Residue replacements in a nanobody designed against SecB

The target is the preprotein translocase subunit SecB from Shewanella sp. c952.

Target sequence: MDRAGGNWNPQINLDLQTGVTELSPEIQEVVLTVTVSAKQGEKTAFLVEVKQAGVFLLRNLSEEDTKRAFGAICPNVLFPYARAQVSHLVTQGGFPQLLLPPVNFDALFAANANQSSPDAPGNPQPN

Starting nanobody, numbered sequentially like the target: QVQLQESGGGLVQAGGSLRLSCAASGRTRSLQEMGWFRQAPGKEREFVATINLINGRPYYTDSVKGRFTISRDNAKNTVYLQMNSLKPDDTAVYYCAASPWFSYYGYSASDMDYWGQGTQVTVSS

Structure prediction before any mutation:
């Protein structure tokens, strides 16, 4: 009863991270880490961490397009697999089904790019 | 493997400015985040600022917001910390750190993979 969610009203926290490892000049391993915690009151009901890796061929990309691939394109490809695994692990842990909403990594990447670090204002910086 | 080399520390009067530099070398293409931490005598190392190397987004601890600015020179694989309006409480060893990981929704300073040797900053009253 308690585990079946008779009073199940958790706060869901989602964290997303990417990591990149160069395998060769044109081949990169990208790992998307999805961390989901569920808290009810002050207690953590569960914590799930999924690392979804993929190997990507990146040829003839500008530095800007390479950044977009690492920050948006690759994680967009990986997320559906990670989301499915999160749902599976939560259910196997005996908790009510959790299906993460879609994540638009292009939007997340674009929003973060609009908040780029400024050059040191009022104090010229060598570059 | 990545190596980090800090420079730019020193002694400065309160209200003054310093600029720290951190040059990264080795396999730097996979780095996604670089930043600065500091450790005052007798205290734990604390987060100061990071910059996302993919999208340029900075993050700052509250005590330095508005006074410190982190920036990056992509061509030199170098990040800078411009420290203005320095206070005696800013006295610490400043460490450069770098990670092949970044977080989309928040700051993840505790997971830094590479660390520099540190540079002393001393702010006299």
């Amino acid at each position: 009863m308690d585990r079946a969610g008779g009073n199940w009203n958790p706060q869901i926290n989602l964290d997303l991270q990417t990591g990149v490892t160069e395998l060769s000049p044109e081949i990169q391993e990208v790992v998307l880490t999805v961390t989901v915690s569920a808290k009810q009151g002050e207690k953590t009901a569960f914590l799930v961490e999924v690392k979804q890796a993929g190997v990507f061929l990146l040829r003839n990309l500008s530095e800007e397009d390479t950044k977009r691939a690492f920050g948006a394109i690759c994680p967009n490809v990986l997320f559906p697999y990670a989301r499915a695994q999160v749902s599976h692990l939560v259910t196997q842990g005996g908790f009510p089904q959790l299906l993460l909403p879609p994540v638009n990594f292009d939007a997340l990447f674009a929003a973060n790019a609009n908040q780029s670090s400024p050059d040191a204002p009022g104090n010229p910086q060598p570059n | 493997q990545v190596q980090l080399q800090e420079s730019g520390g020193g002694l400065v009067q309160a209200g003054g400015s310093l600029r720290l530099s951190c040059a990264a070398s080795g396999r730097t293409r996979s780095l996604q985040e670089m930043g600065w931490f500091r450790q005052a005598p007798g205290k734990e190392r604390e987060f100061v600022a990071t910059i996302n190397l993919i999208n340029g987004r900075p993050y700052y601890t509250d005590s330095v917001k508005g006074r410190f600015t982190i920036s990056r020179d992509n061509a030199k694989n170098t990040v800078y910390l411009q420290m203005n309006s320095l206070k005696p409480d800013d006295t610490a060893v400043y460490y450069c750190a770098a990670s092949p990981w970044f977080s989309y929704y928040g700051y993840s300073a505790s997971d830094m993979d590479y660390w520099g040797q540190g540079t002393q900053v001393t702010v006299s009253s």

Every structure and outcome described here is a computed prediction, and no binding has been measured.

1. The replacement S108→N alters a CDR3 serine that only grazes target Q17. For this variant, binding to the target is predicted to persist essentially unchanged. The nanobody shifts, and the asparagine finds no lasting partner, suggesting that the contact with Q17 contributes little. The starting design remains the template, the best design so far and the basis of the next variant.

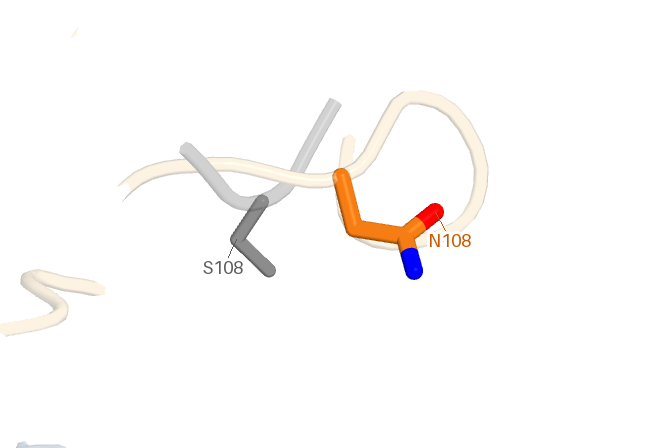
S108→N, with the old binder laid onto the new pose, the old side chain gray and the new one orange; target residues, blue elsewhere, are too distant to be drawn. Only one of the repeated predictions is pictured each time, with dashes for its possible hydrogen bonds; the text counts only contacts that most of the models share.

2. In CDR2, R57→W replaces an arginine that hydrogen-bonds to target N112 and rests against target Q115. R57→W is a predicted loss for binding. The variant cannot be placed reliably on the target, so its contacts are unknown. A rigid indole may be unable to reproduce the polar contact of a long, flexible arginine. The template keeps R57.

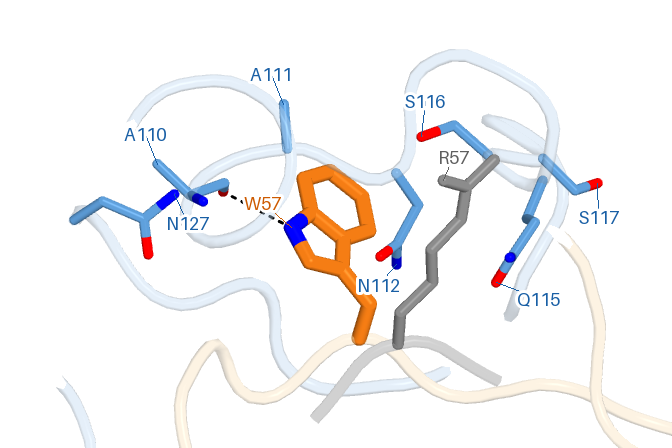
R57→W, with target residues including N112, Q115 and S116.

3. R57→L removes the same arginine from beside target N112 and Q115, while D111→V changes a CDR3 aspartate with no regular target contact. The variant behaves in the prediction as a compromised binder. Its placement is uncertain. Leucine's side chain cannot hydrogen-bond to N112, which may matter, but the effect of D111→V cannot be separated out. Neither is retained.

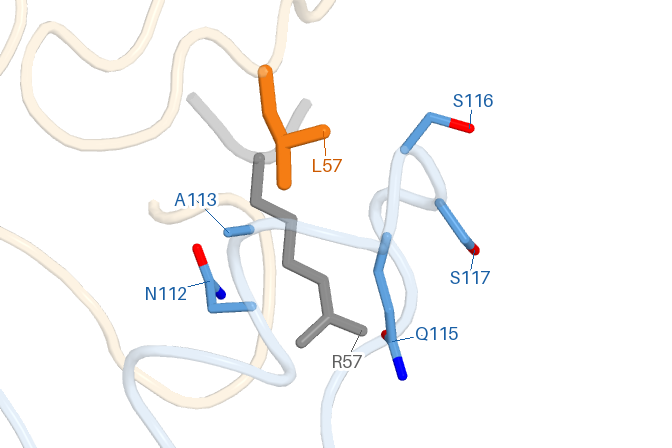
R57→L, with target residues including N112, A113 and Q115.

4. I54→E changes a CDR2 residue lying against target K67 and F109, and W101→E changes a CDR3 residue covering target T18, G19 and V31. For this variant, predicted binding deteriorates. No dependable binding arrangement emerges. Partly burying a carboxylate in place of a hydrophobic group is plausibly costly, even near a lysine, although either replacement could be responsible. The template is unchanged.

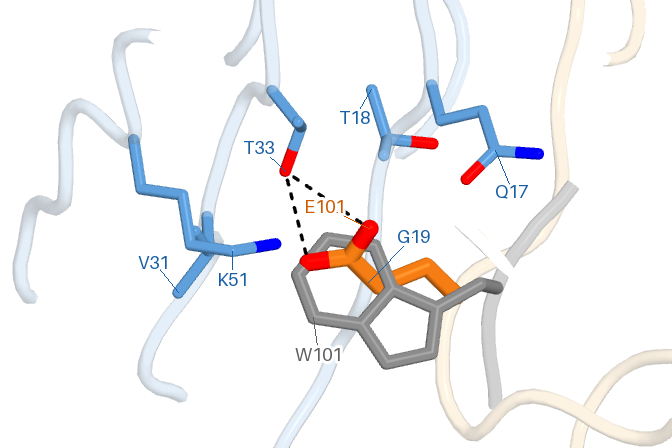
W101→E, with target residues including T18, G19 and V31.

5. In CDR1, S30→W enlarges a serine that sits against target V20. The replacement is a computed loss for binding. The nanobody's position is left unresolved, and the indole may simply be too bulky for this site. S30 stays.

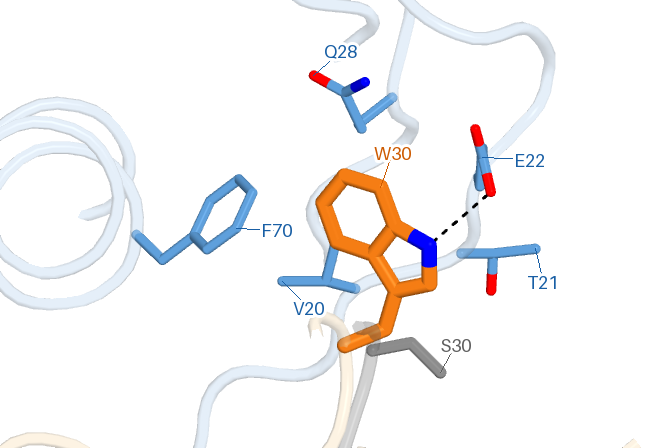
S30→W, with target residues including V20, E22 and F70.

6. R29→P replaces a CDR1 arginine hydrogen-bonded to the backbone of target P25, and I51→T alters a CDR2 residue with no persistent target contact. The variant is modelled as a weaker binder. Its contacts cannot be assigned. Proline lacks arginine's hydrogen-bond donors and constrains the loop, while threonine might disturb the nanobody's own packing, so the cause is ambiguous. Both are dropped.

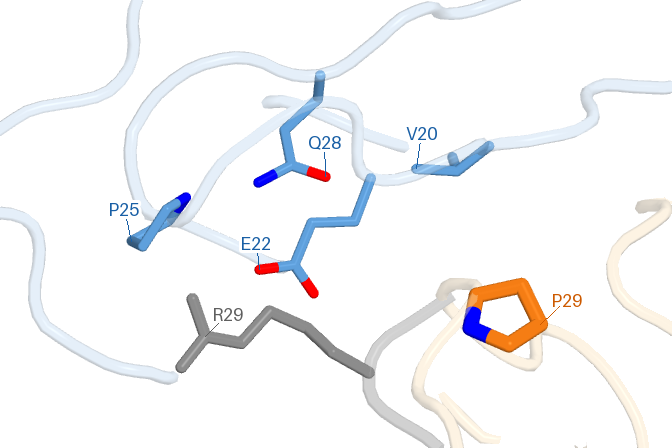
R29→P, laid onto the earlier design's pose, with target V20, E22, P25 and Q28.

7. Q32→L replaces a CDR1 glutamine that touches target V20 and hydrogen-bonds to the backbone and side chain of target T18. Alongside it, L53→V shortens a CDR2 residue that brushes target K67. For this variant, binding is expected to improve. In the shifted complex, L32 lies against target V20 and F70, V53 still brushes K67, and binder Y104 gains a hydrogen bond to T18. Leucine plausibly suits the nonpolar patch while tyrosine supplies T18 with a polar partner, but neither replacement can be credited alone. This variant becomes the template.

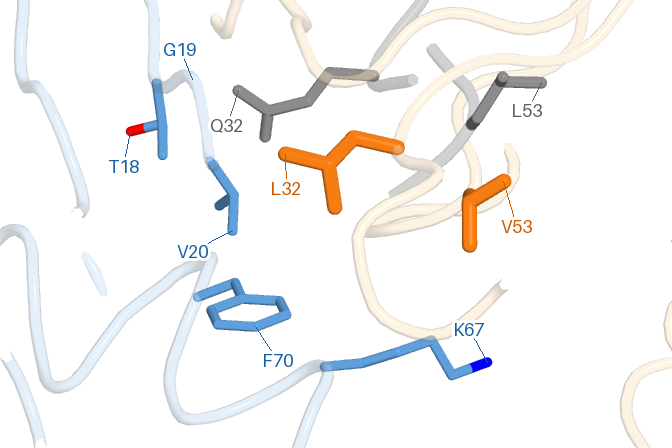
Q32→L and L53→V, with target T18, G19, V20, K67 and F70.

8. L32→V shortens the leucine that now meets target V20 and F70. L32→V is a large predicted loss for binding. No trustworthy complex results. Valine may fall short of the patch, or its branch next to the backbone may fit poorly. The template keeps L32.

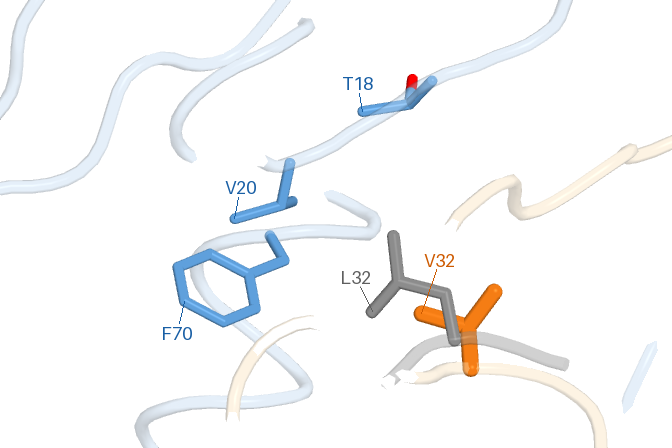
L32→V, with target T18, V20 and F70.

9. R27→H alters a CDR1 arginine in marginal contact with target E22. F102→Y adds a hydroxyl to a CDR3 residue that leans on target T18 and pairs with it through a backbone hydrogen bond. The variant behaves computationally as a severely compromised binder. Its position is too uncertain to explain why. Burial of the hydroxyl and loss of attraction to E22 are both possible, and neither replacement is kept.

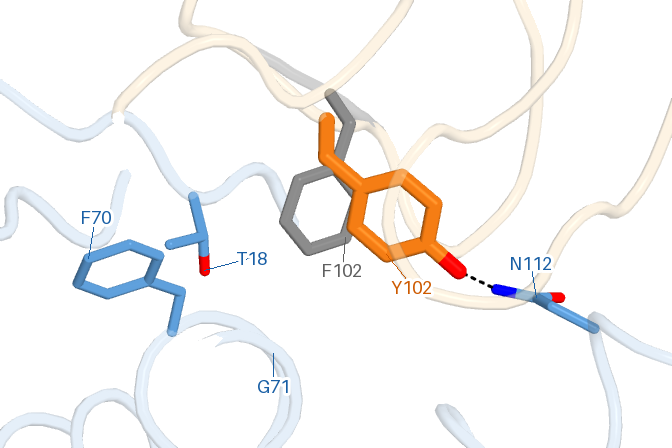
F102→Y, with target T18, F70, G71 and N112.

10. L32→I exchanges the leucine against target V20 and F70 for its isomer. For this variant, modelled binding deteriorates sharply. The nanobody has no well-defined placement. Isoleucine matches leucine in size but, like valine, branches at the β-carbon, so shape probably matters here beyond hydrophobicity. L32 is retained.

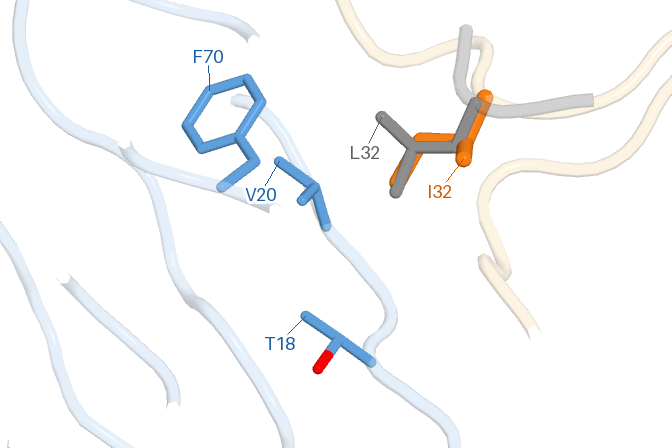
L32→I, with target T18, V20 and F70.

11. N55→Y changes a CDR2 residue touching target F109. Y104→I replaces a CDR3 tyrosine nestled among target L16, Q17, T18, G71, F105 and L108, with hydrogen bonds to T18 and the backbones of L16 and G71. The pair is a predicted loss for binding. In the altered pose, Y55 touches target F109 and N112, while I104 keeps the backbone bond but rests only against target L16 and F105. Binder Y105 gains a backbone bond to target L16 and leaves target D15. Losing the ring and hydroxyl at 104 is the likelier cause, though it is not isolated. The template stands.

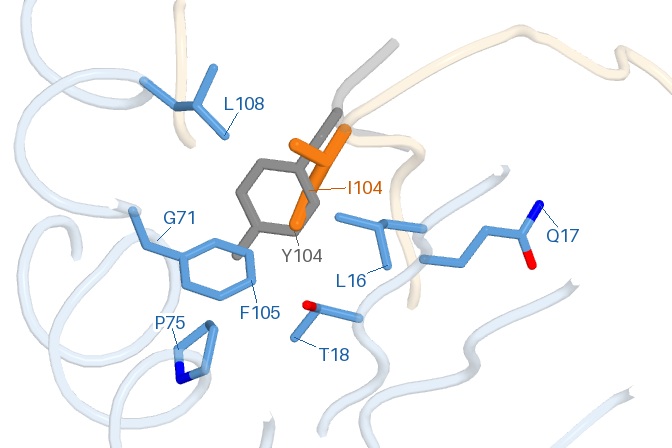
Y104→I, with target residues including L16, T18, G71 and F105.

12. S30→L puts a larger, nonpolar side chain in place of the serine beside target V20. The variant is predicted to bind about as well as the template. L30 meets target E22 and F70 instead, binder R29 forms a salt bridge with E22, and binder S103 hydrogen-bonds to target Q17. The site apparently accommodates leucine more readily than tryptophan, but the new contacts bring no clear advantage. S30 stays.

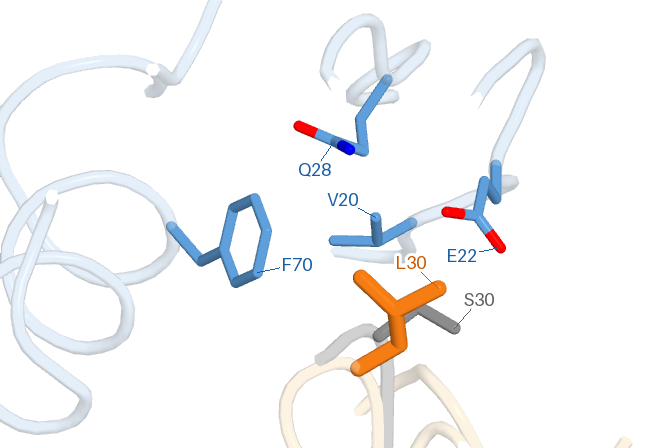
S30→L, with target V20, E22, Q28 and F70.

13. R29→G removes a side chain that, in this template, hydrogen-bonds to target T66 and the backbone of target P25. For this variant, binding is predicted to deteriorate greatly. The complex cannot be modelled with confidence. Arginine probably ties CDR1 to both a loop and a helix of the target, a bridge that glycine cannot supply. The template keeps R29.

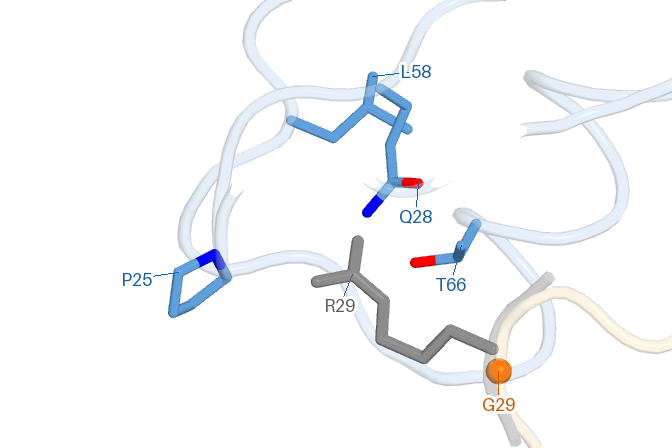
R29→G, with target P25, Q28, L58 and T66.

14. In CDR3, P100→N replaces a proline whose backbone hydrogen-bonds to that of target V20. P100→N is a computed gain for binding. N100 preserves the bond, the nanobody shifts, and binder W101 loses its contacts with target T18, G19 and V31. These changes do not explain the gain, although releasing proline's constraint might let the loop lie more easily along the target strand. The variant becomes the template.

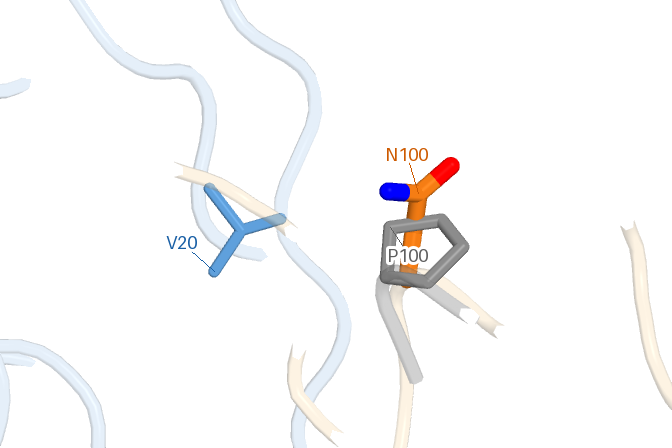
P100→N, with target V20.

15. G106→P alters a CDR3 glycine that has no sustained contact with the target. The variant is modelled as a much poorer binder. P106 does reach target Q115, so the likely cost lies within the loop, which may need backbone angles open to glycine but closed to proline. G106 is retained.

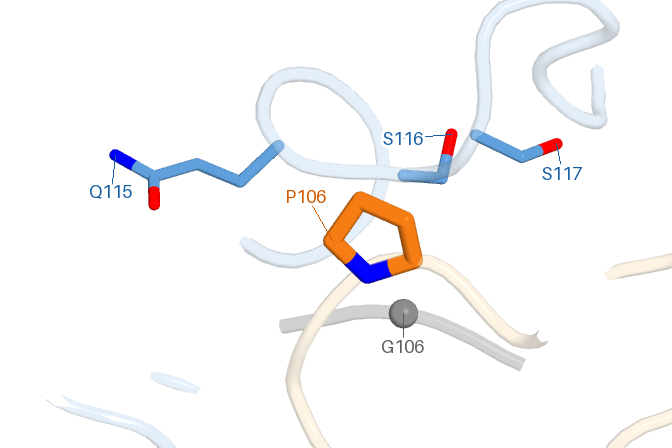
G106→P, with target Q115, S116 and S117.

16. R29→I replaces the arginine that lies against target T66 and hydrogen-bonds to it and to the backbone of target P25. For this variant, expected binding falls steeply. No reliable pose is found. Together with the glycine result, this suggests that the position needs arginine's reach and hydrogen bonding, for which nonpolar bulk is no substitute. R29 stays.

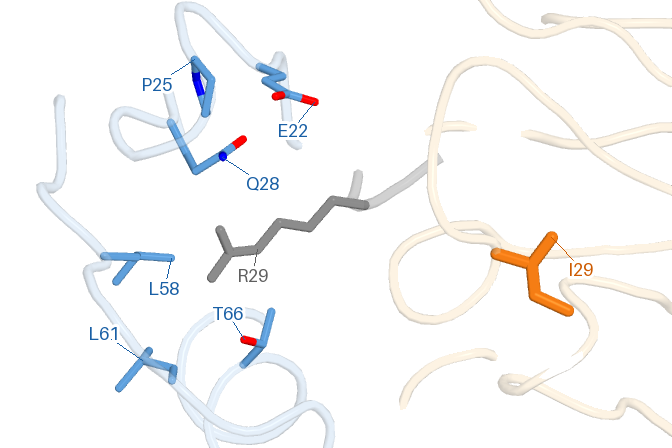
R29→I, laid onto the earlier design's pose, with target residues including E22, P25 and T66.

17. S108→N recurs on the current template, where the serine has no consistent target contact. The replacement is a predicted gain for binding. The nanobody repositions, but N108 also lacks a stable target partner, so the contacts offer no explanation. Since the same replacement is neutral in the starting design, its effect apparently depends on the intervening changes, perhaps through the shape of CDR3. This variant becomes the template.

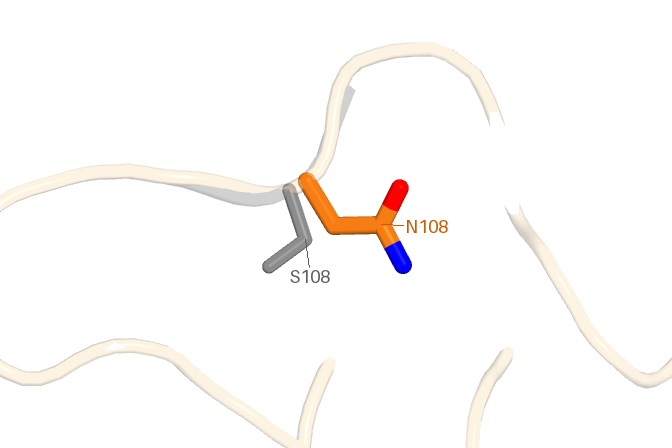
S108→N, with no target residue near enough to be drawn.

18. In CDR2, Y59→K replaces a tyrosine that makes no lasting contact with the target. The variant behaves in the prediction as a compromised binder. K59 likewise finds no steady partner, while the pose shifts and binder L32 regains a contact with target F70 that the template lacks. The contacts do not account for the loss; the tyrosine may help support the nanobody's loops. The template keeps Y59.

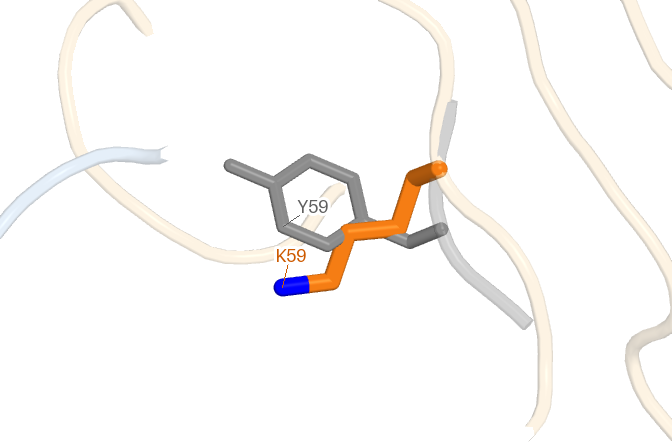
Y59→K, with no target residue near enough to be drawn.

The best design overall is variant 17, which carries Q32→L, L53→V, P100→N and S108→N. It is predicted to bind far better than the starting design, and its interface is modelled with moderate confidence.

Final sequence: QVQLQESGGGLVQAGGSLRLSCAASGRTRSLLEMGWFRQAPGKEREFVATINVINGRPYYTDSVKGRFTISRDNAKNTVYLQMNSLKPDDTAVYYCAASNWFSYYGYNASDMDYWGQGTQVTVSS

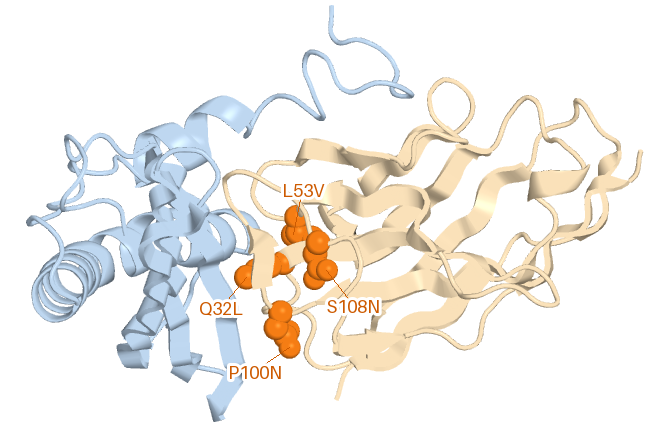
The final complex, with the target pale blue, the binder pale orange and the side chains that differ from the start as orange spheres.

The predictions favor a binder whose CDR3 runs along the target strand, with the backbones of binder N100, F102 and Y104 hydrogen-bonded to target V20, T18 and L16, respectively. Tyrosine appears well suited to position 104, where it reaches target F105 and L108 and also hydrogen-bonds to target T18 and G71. Within this loop, asparagine is preferred to proline at 100, glycine to proline at 106, and, with the other retained replacements present, asparagine to serine at 108.

In CDR1, the predictions favor arginine at 29 to bridge target P25 and T66, and leucine at 32 beside target V20, while position 30 accepts serine or leucine. In CDR2, nonpolar V53 and I54 lie against target K67, with I54 also reaching target F109, and arginine at 57 and tyrosine at 59 are worth keeping. The changes to avoid are β-branched residues at 32, tryptophan at 30 or 57, glycine or isoleucine at 29, lysine at 59 and proline at 106. Glutamate at 54 or 101, tyrosine at 102 and isoleucine at 104 also look unfavorable, though that evidence comes only from paired replacements.